Substitutions in a minibinder against a DUF192 domain-containing protein

The surface this binder covers is made mostly of loops. A stretch rich in aromatic residues and prolines runs through the site, flanked by a short piece of helix and by a second loop carrying more prolines and phenylalanines. The target is a DUF192 domain-containing protein from the bacterial candidate phyla, and the binder is a helical minibinder of 63 residues. All structures and outcomes here come from computational prediction, and none from an assay.

Target sequence: MATALAFWGHTFIPATPAVDIGRVHIPVEIARDDASLQKGLSGRVSLDPEKGMLFVFPKPDIYPFWMPDMYFPIDIIWINSGYVVDITADVPNDFDPHNPKFYAPKTPVQYVLEVNAGFARTQNINIGDKAVLRI

Starting binder: MLPDFFVKFVLEKLKEFPDSEEKRKIREQAEKLKEKQEAGKLTNRELLEIIDAYQKFIKKENQ

The two are predicted to dock like this:
């Protein structure tokens, strides 16, 4: 038996969660429980340029999002059934508690990907692109 | 991020406005939804409805 072949078949580390949109590989943190879905990226000073946060919901729906305590602008990429179905680009970090703004997809989604503002444009991510979840 | 705190937010912010029939209606709606949220029964449709009602209220108060 070749020892090198045995090592090729082994996985020592769990796969890092990611979303592949077309050819773009995006490592993500997962928000799935109530606390993380409510917290999101709020309170963070920055987000690594190649990374995102993936919000995972139990079923497709119109989930409204808002931006309290955000320190950087984001793109919101709305994902359902393995495709990007909507994109809300360049969402500012200018939350006004006297006039809160909400962001929602045009159709139901089960997954929401938050990335730094401009990411979708720079990576040429568009509505209709395949989105493969590695979670 | 998901606005799970919005119903509570509405109830606190309404205190800053003068009494009116419009304020009473949205306060009563928000109070009912707070009870449903505490029971784990608040639907996304109901959340979207209170968001819309609050935004219309705020827009009118800013005229």
């Amino acid at each position: 038996m070749a020892t090198a072949l045995a090592f090729w078949g082994h996985t020592f580390i769990p796969a890092t969660p990611a979303v592949d949109i077309g050819r773009v590989h995006i490592p993500v943190e997962i928000a799935r429980d109530d606390a993380s879905l409510q917290k999101g990226l709020s309170g963070r000073v920055s987000l690594d340029p190649e990374k995102g946060m993936l919000f995972v919901f139990p079923k497709p729906d119109i989930y409204p999002f808002w931006m309290p305590d955000m320190y950087f602008p984001i793109d919101i990429i709305w994902i359902n059934s393995g495709y990007v179905v909507d994109i809300t680009a360049d969402v500012p970090n200018d939350f006004d508690p006297h006039n809160p703004k909400f962001y929602a997809p045009k159709t139901p989604v089960q997954y929401v990907l938050e990335v730094n503002a401009g990411f979708a444009r720079t990576q040429n991510i568009n509505i209709g692109d395949k989105a493969v979840l590695r979670i | 991020m998901l606005p799970d705190f919005f119903v509570k937010f509405v109830l606190e912010k309404l205190k800053e406005f003068p009494d009116s029939e419009e304020k009473r209606k949205i306060r009563e709606q928000a109070e009912k939804l707070k009870e449903k949220q505490e029971a784990g029964k608040l639907t996304n449709r109901e959340l979207l409805e209170i968001i819309d009602a609050y935004q219309k209220f705020i827009k009118k108060e800013n005229q």

In the starting model, the binder's first three residues, Met1, Leu2 and Pro3, lie between the target helix at Leu37 to Lys39 and the target loop at Tyr63 to Pro68. The binder's first helix brings Asp4, Phe6 and Phe9 to the interface, and its third adds Asn44, Leu47, Leu48, Ile51 and Tyr54. Each step makes one substitution in the parent, meaning the best design so far.

The first step is D4E, and predicted binding comes out about equal to the parent's. Binder Asp4 rests against target Gln38 and hydrogen bonds to it. Glutamate, one methylene longer, keeps the charge and the packing but loses the bond, which suggests that this bond contributes little. Asp4 stays.

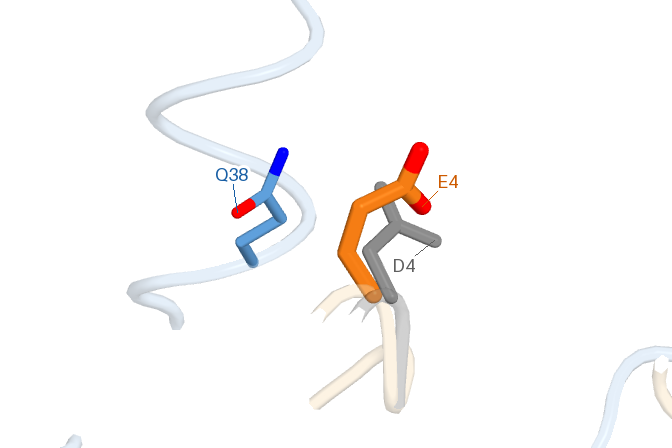
D4E beside target Gln38, with the old side chain in gray, the new one in orange and target residues in blue. Here and below, any dashes link polar atoms that lie close in one sampled model; the text counts only contacts that most of the models share.

When you put P3L into the binder, predicted affinity falls. Binder Pro3 nestles against target Pro64, Trp66 and Phe102, whereas the leucine variant cannot be placed reliably. Leucine may be too large for that space, though there are no dependable contacts to confirm it. The parent is retained.

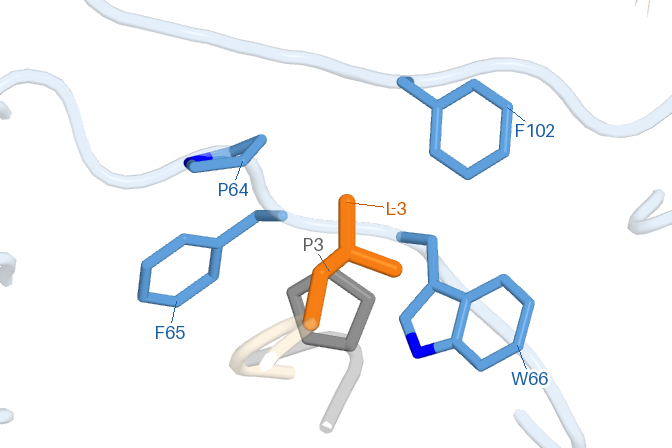
P3L with target Pro64, Phe65, Trp66 and Phe102.

E16T in the binder is likely on par with the parent. Glu16, on the first helix, only grazes target His98, and the shorter threonine makes no consistent contact. There seems to be little to lose at this edge of the interface, and the substitution is not kept.

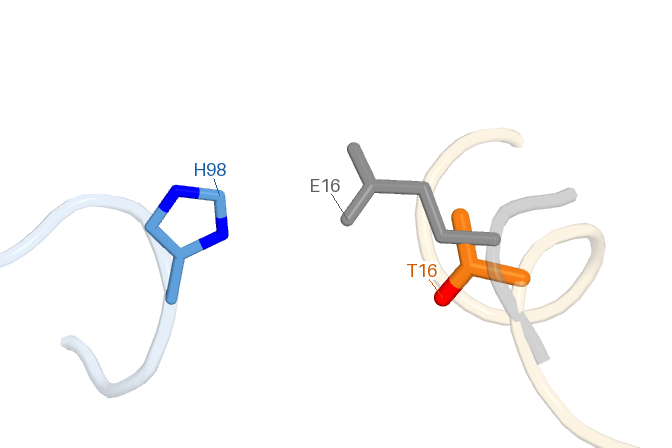
E16T near target His98.

With N44Y, binding is predicted to be weaker than the parent's. Binder Asn44, on the third helix, lies against target Asp61 and Tyr63 and hydrogen bonds to the backbone of target Ile62. The tyrosine variant has no trustworthy placement. Its long aromatic side chain probably cannot reproduce the close approach of a small amide, and Asn44 remains.

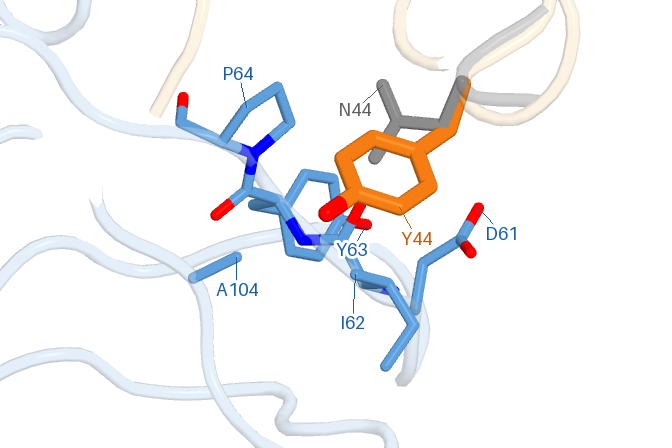
N44Y laid onto the parent's pose, with target Asp61, Ile62, Tyr63, Pro64 and Ala104.

Put N44L into the binder and computed affinity falls. Leucine is much nearer to asparagine in size, but its side chain cannot hydrogen bond to the backbone of target Ile62. The bound arrangement is again uncertain, so it is only an inference that polarity matters here as well as bulk. The parent stands.

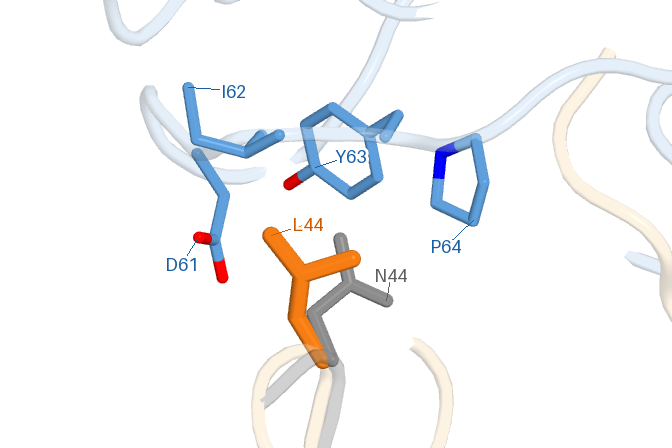
N44L laid onto the parent's pose, with target Asp61, Ile62, Tyr63 and Pro64.

E16R likely binds about as well as the parent. Arginine reverses the charge at binder position 16, yet it brushes target His98 just as glutamate does. With acidic, neutral and basic residues faring alike, charge here appears unimportant. Glu16 is left in place.

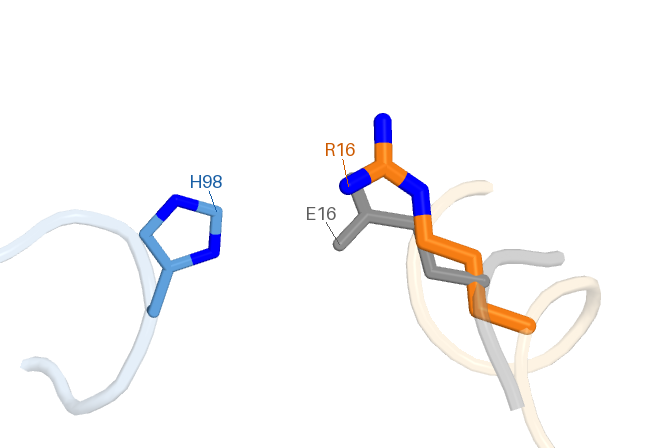
E16R near target His98.

With N44H, modelled binding comes out weaker than for the parent, and the variant has no well-defined position on the target. Histidine can form hydrogen bonds, but its ring may not present them where the backbone of target Ile62 needs them. Together with tyrosine and leucine, it suggests that this spot suits both the size and the bonding geometry of binder Asn44, which stays.

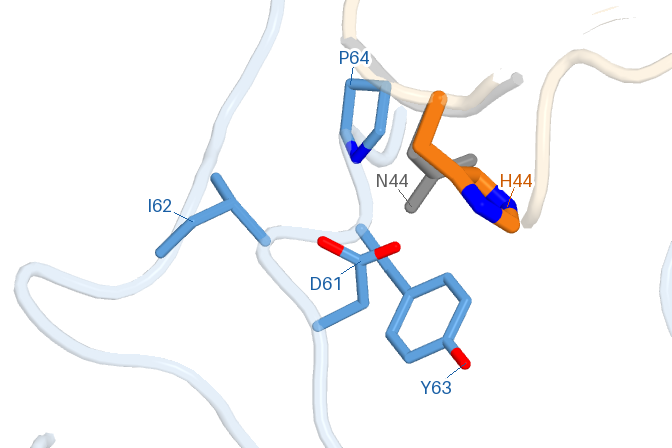
N44H with target Asp61, Ile62, Tyr63 and Pro64.

When you put I58V into the binder, predicted affinity holds. Ile58, late in the third helix, makes glancing contact with target His98 and Asn99. Valine, a carbon smaller, reaches only His98, so the touch on Asn99 seems dispensable. The parent is unchanged.

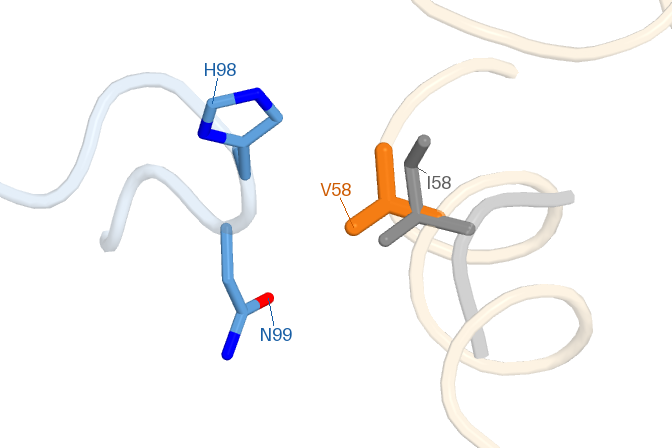
I58V with target His98 and Asn99.

F5G likely makes a far better binder than the parent. Binder Phe5, near the start of the first helix, only skims target Gln38 and Trp66, and glycine keeps just a faint contact with Trp66. No new contact at this position explains so large a gain. Removing the ring may let neighbouring residues settle against the target, or glycine's flexible backbone may ease the turn from the N-terminal segment into the helix. The Gly5 design becomes the parent.

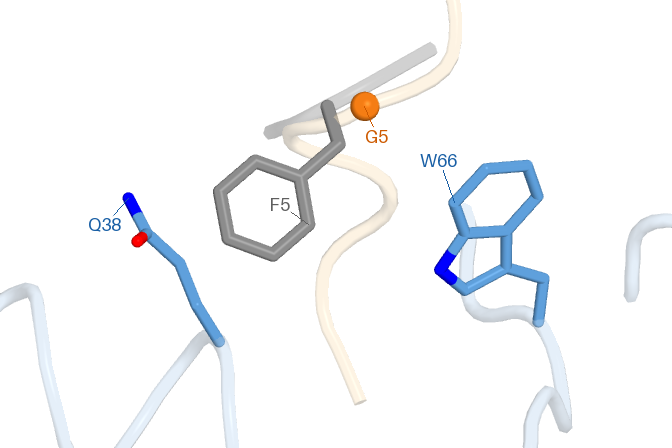
F5G with target Gln38 and Trp66.

With F6L, predicted binding comes out far weaker than for this parent. Binder Phe6 now lies against target Trp66, Pro100 and Phe102, spanning the two loops. Leucine still meets both aromatics but no longer reaches Pro100. Hydrophobicity alone seems insufficient, presumably because a broad, flat ring fits among these target rings better than a branched chain does. Phe6 is kept.

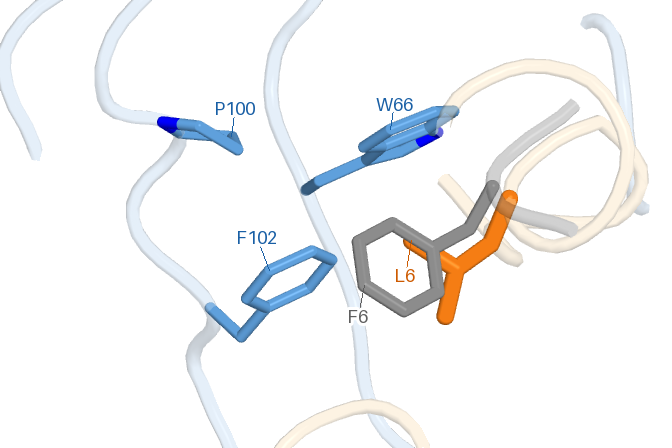
F6L with target Trp66, Pro100 and Phe102.

When G5K goes into the binder, expected affinity falls. Lysine trades glycine's faint contact with target Trp66 for an equally marginal one with target Gln38. It adds bulk and restricts the backbone with no evident return, which fits either explanation for glycine's advantage. Gly5 stays.

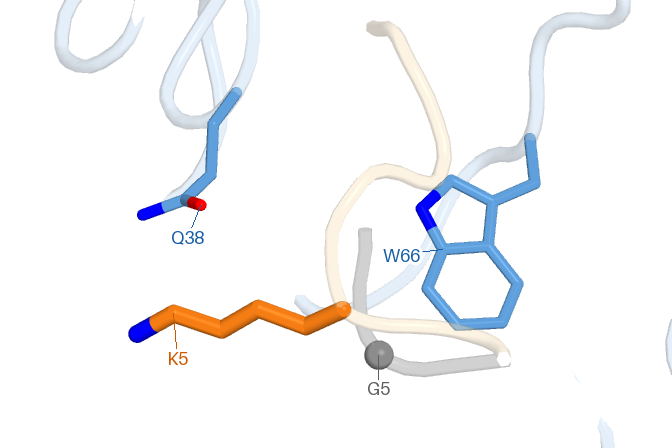
G5K with target Gln38 and Trp66.

G5M likely gives a far poorer binder than the parent. Methionine grazes target Gln38 and Trp66, as the original phenylalanine does, and binder Leu2 loses its packing against target Phe65. That loss hints that a side chain at position 5 can disturb the seating of the N-terminal segment. Glycine outperforms all three larger residues and is retained.

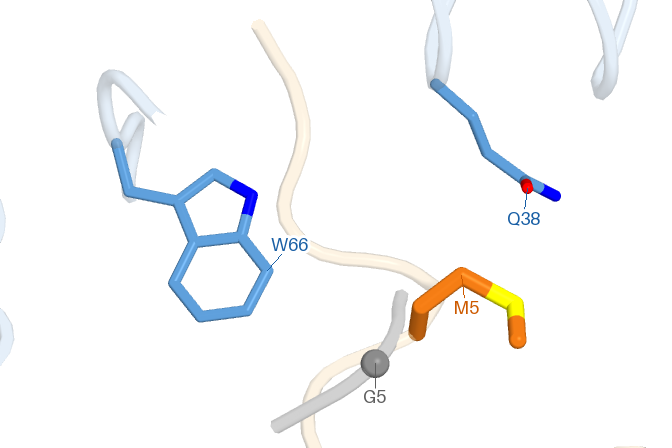
G5M with target Gln38 and Trp66.

With M1P, computed binding comes out stronger than for the parent. Binder Met1 spreads over target Gln38, Lys39, Ser42, Trp66, Met67, Pro68 and Met70, and its backbone hydrogen bonds to target Glu114 and to the backbone of Trp66. Proline keeps the Trp66 bond and the packing against Gln38, Lys39, Trp66 and Pro68, and gives up the rest. A smaller footprint does not itself explain a gain, but the rigid ring may hold the terminus ready to bind, where flexible methionine has to become ordered. Pro1 is carried forward.

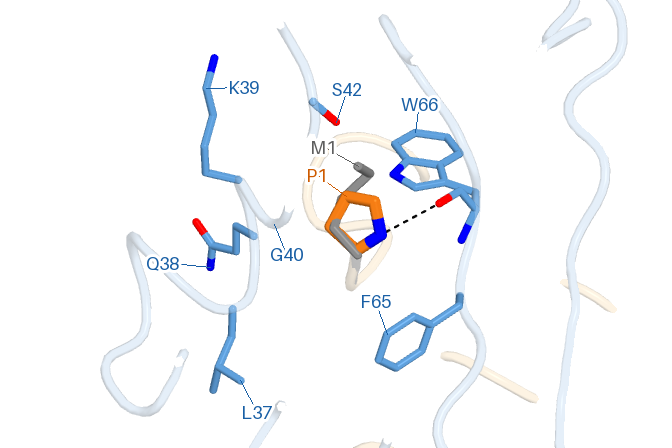
M1P with target Leu37, Gln38, Lys39, Gly40, Ser42, Phe65 and Trp66.

When you put Q37N into the binder, predicted affinity falls. Binder Gln37 sits on the second helix, and neither it nor asparagine makes a lasting contact with the target, so the interface offers no explanation. Asparagine is generally a poorer helix former, which could affect the binder's own fold. Gln37 remains.

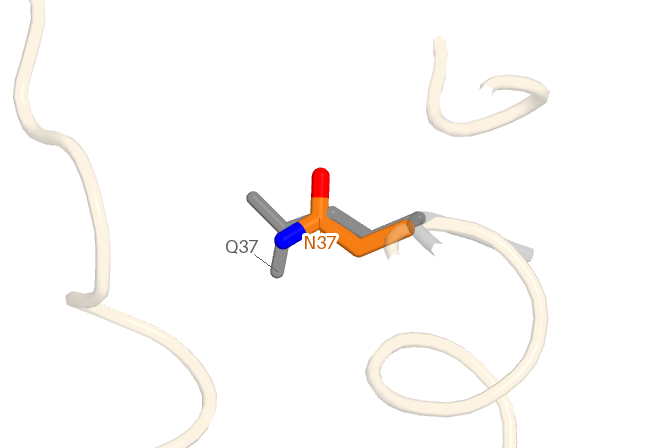
Q37N in the binder, with no target residue close enough to be drawn.

L2W in the binder is likely on par with the parent. Like Leu2, tryptophan sits against target Leu37, Phe57, Tyr63 and Phe65 and shares a backbone hydrogen bond with Leu37. The bond from this position's backbone to target Trp66 disappears, while binder Phe9 gains contact with Trp66 and binder Tyr54 with target Pro100. The hydrophobic patch seems to have room for the larger ring, with gains and losses perhaps cancelling. Leu2 is kept.

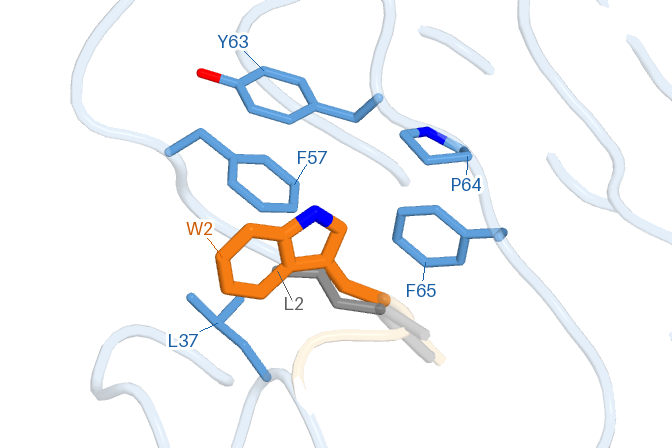
L2W with target Leu37, Phe57, Tyr63, Pro64 and Phe65.

With L47F, modelled binding comes out far weaker than for the parent. Binder Leu47, on the third helix, rests on target Pro64, and so does phenylalanine, so the contacts do not account for the drop. Binder positions 3 and 48 also press on this proline, and a larger, stiffer side chain may not fit among them. The parent keeps Leu47.

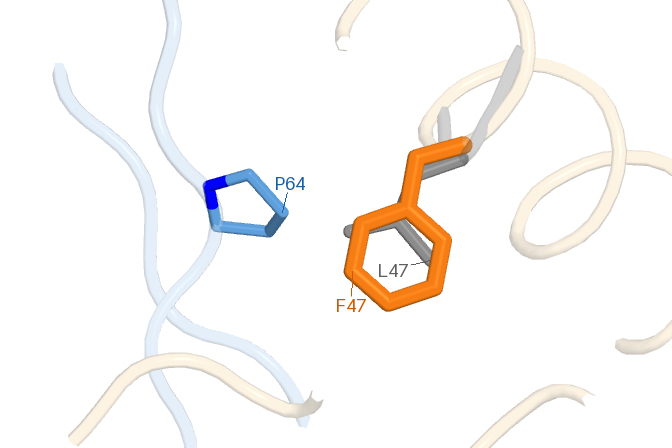
L47F beside target Pro64.

Put P3A into the binder and predicted affinity rises. Binder Pro3 fits against target Pro64, Trp66 and Phe102, but proline has no backbone NH to donate. Alanine keeps those contacts, adds target Phe65 and forms a backbone hydrogen bond with Pro64, a plausible source of the gain. The surroundings also appear to tighten: binder Pro1 reaches target Phe55, binder Asp4 regains its hydrogen bond to target Gln38, and binder Phe9 meets target Trp66. The Ala3 design becomes the parent.

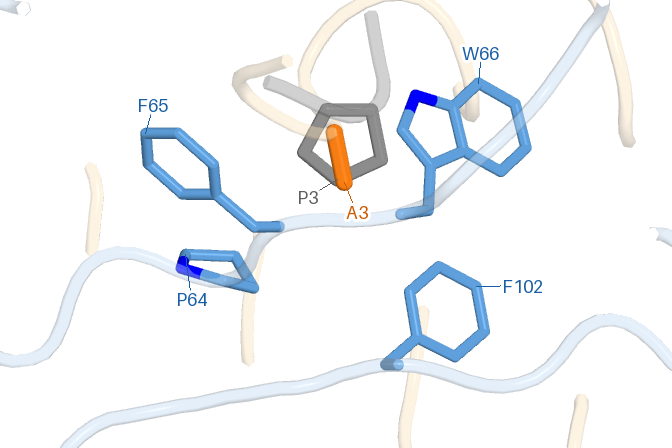
P3A with target Pro64, Phe65, Trp66 and Phe102.

A3V likely makes a far poorer binder than the parent. Valine preserves alanine's packing partners and the backbone bond to target Pro64, but its neighbours suffer. Binder Pro1 leaves target Phe55, binder Leu2 loses its backbone hydrogen bond to target Trp66, and binder Phe9 comes off that same tryptophan. The branched side chain probably wedges the segment away from the surface, consistent with the earlier result for leucine. Ala3 stays.

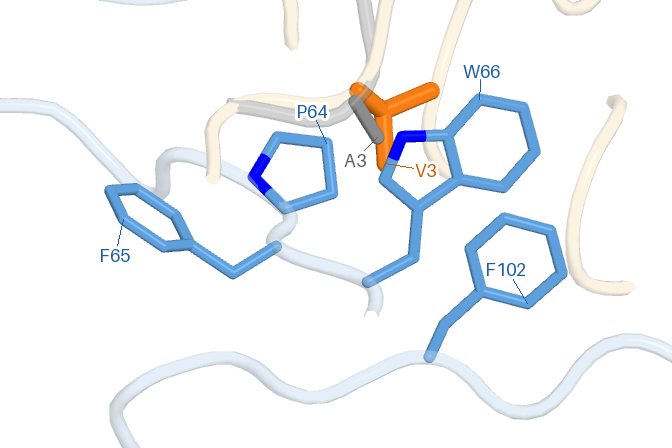
A3V with target Pro64, Phe65, Trp66 and Phe102.

With L48V, predicted binding comes out about equal to the parent's. Binder Leu48, on the third helix, touches target Pro64, and the shorter valine still does. Either aliphatic side chain seems to cover that part of the proline adequately, and Leu48 is retained.

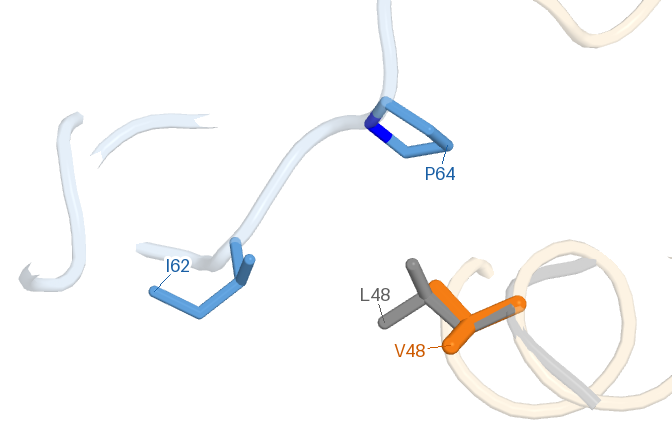
L48V with target Ile62 and Pro64.

The best design overall carries M1P, P3A and F5G. It is predicted to bind far better than the starting design, and its interface is modelled with confidence.

Final binder: PLADGFVKFVLEKLKEFPDSEEKRKIREQAEKLKEKQEAGKLTNRELLEIIDAYQKFIKKENQ

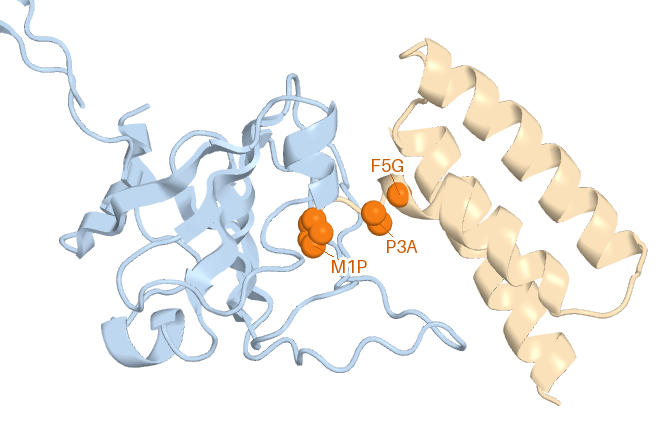
The whole final complex, with the target in pale blue, the binder in pale orange and the side chains that differ from the start as orange spheres.

Against this target, the predictions favor a binder whose N-terminal segment lies close enough to hydrogen bond with the backbone of target Leu37, Pro64 and Trp66. In the binder, proline is preferred to methionine at position 1, and position 2 takes a sizeable hydrophobic residue, either leucine or tryptophan. Position 3 does best with alanine, which combines a small side chain with a free backbone NH, and position 5 with glycine. Around that segment, the models favor an aromatic ring at binder position 6 against target Trp66 and Phe102, asparagine at 44 to meet the backbone of target Ile62, and leucine at 47 on target Pro64. Binder Phe9, Lys13, Ile51, Tyr54 and Gln55 also contact the target in the final model, but their preferences are untested.

The predictions argue against leucine or valine at binder position 3, large side chains at 5, leucine at 6, bulkier or nonpolar replacements for Asn44, and phenylalanine at 47. Away from the interface, they also disfavor asparagine at binder position 37. Positions 4, 16, 48 and 58 tolerate the substitutions tried, with no predicted gain.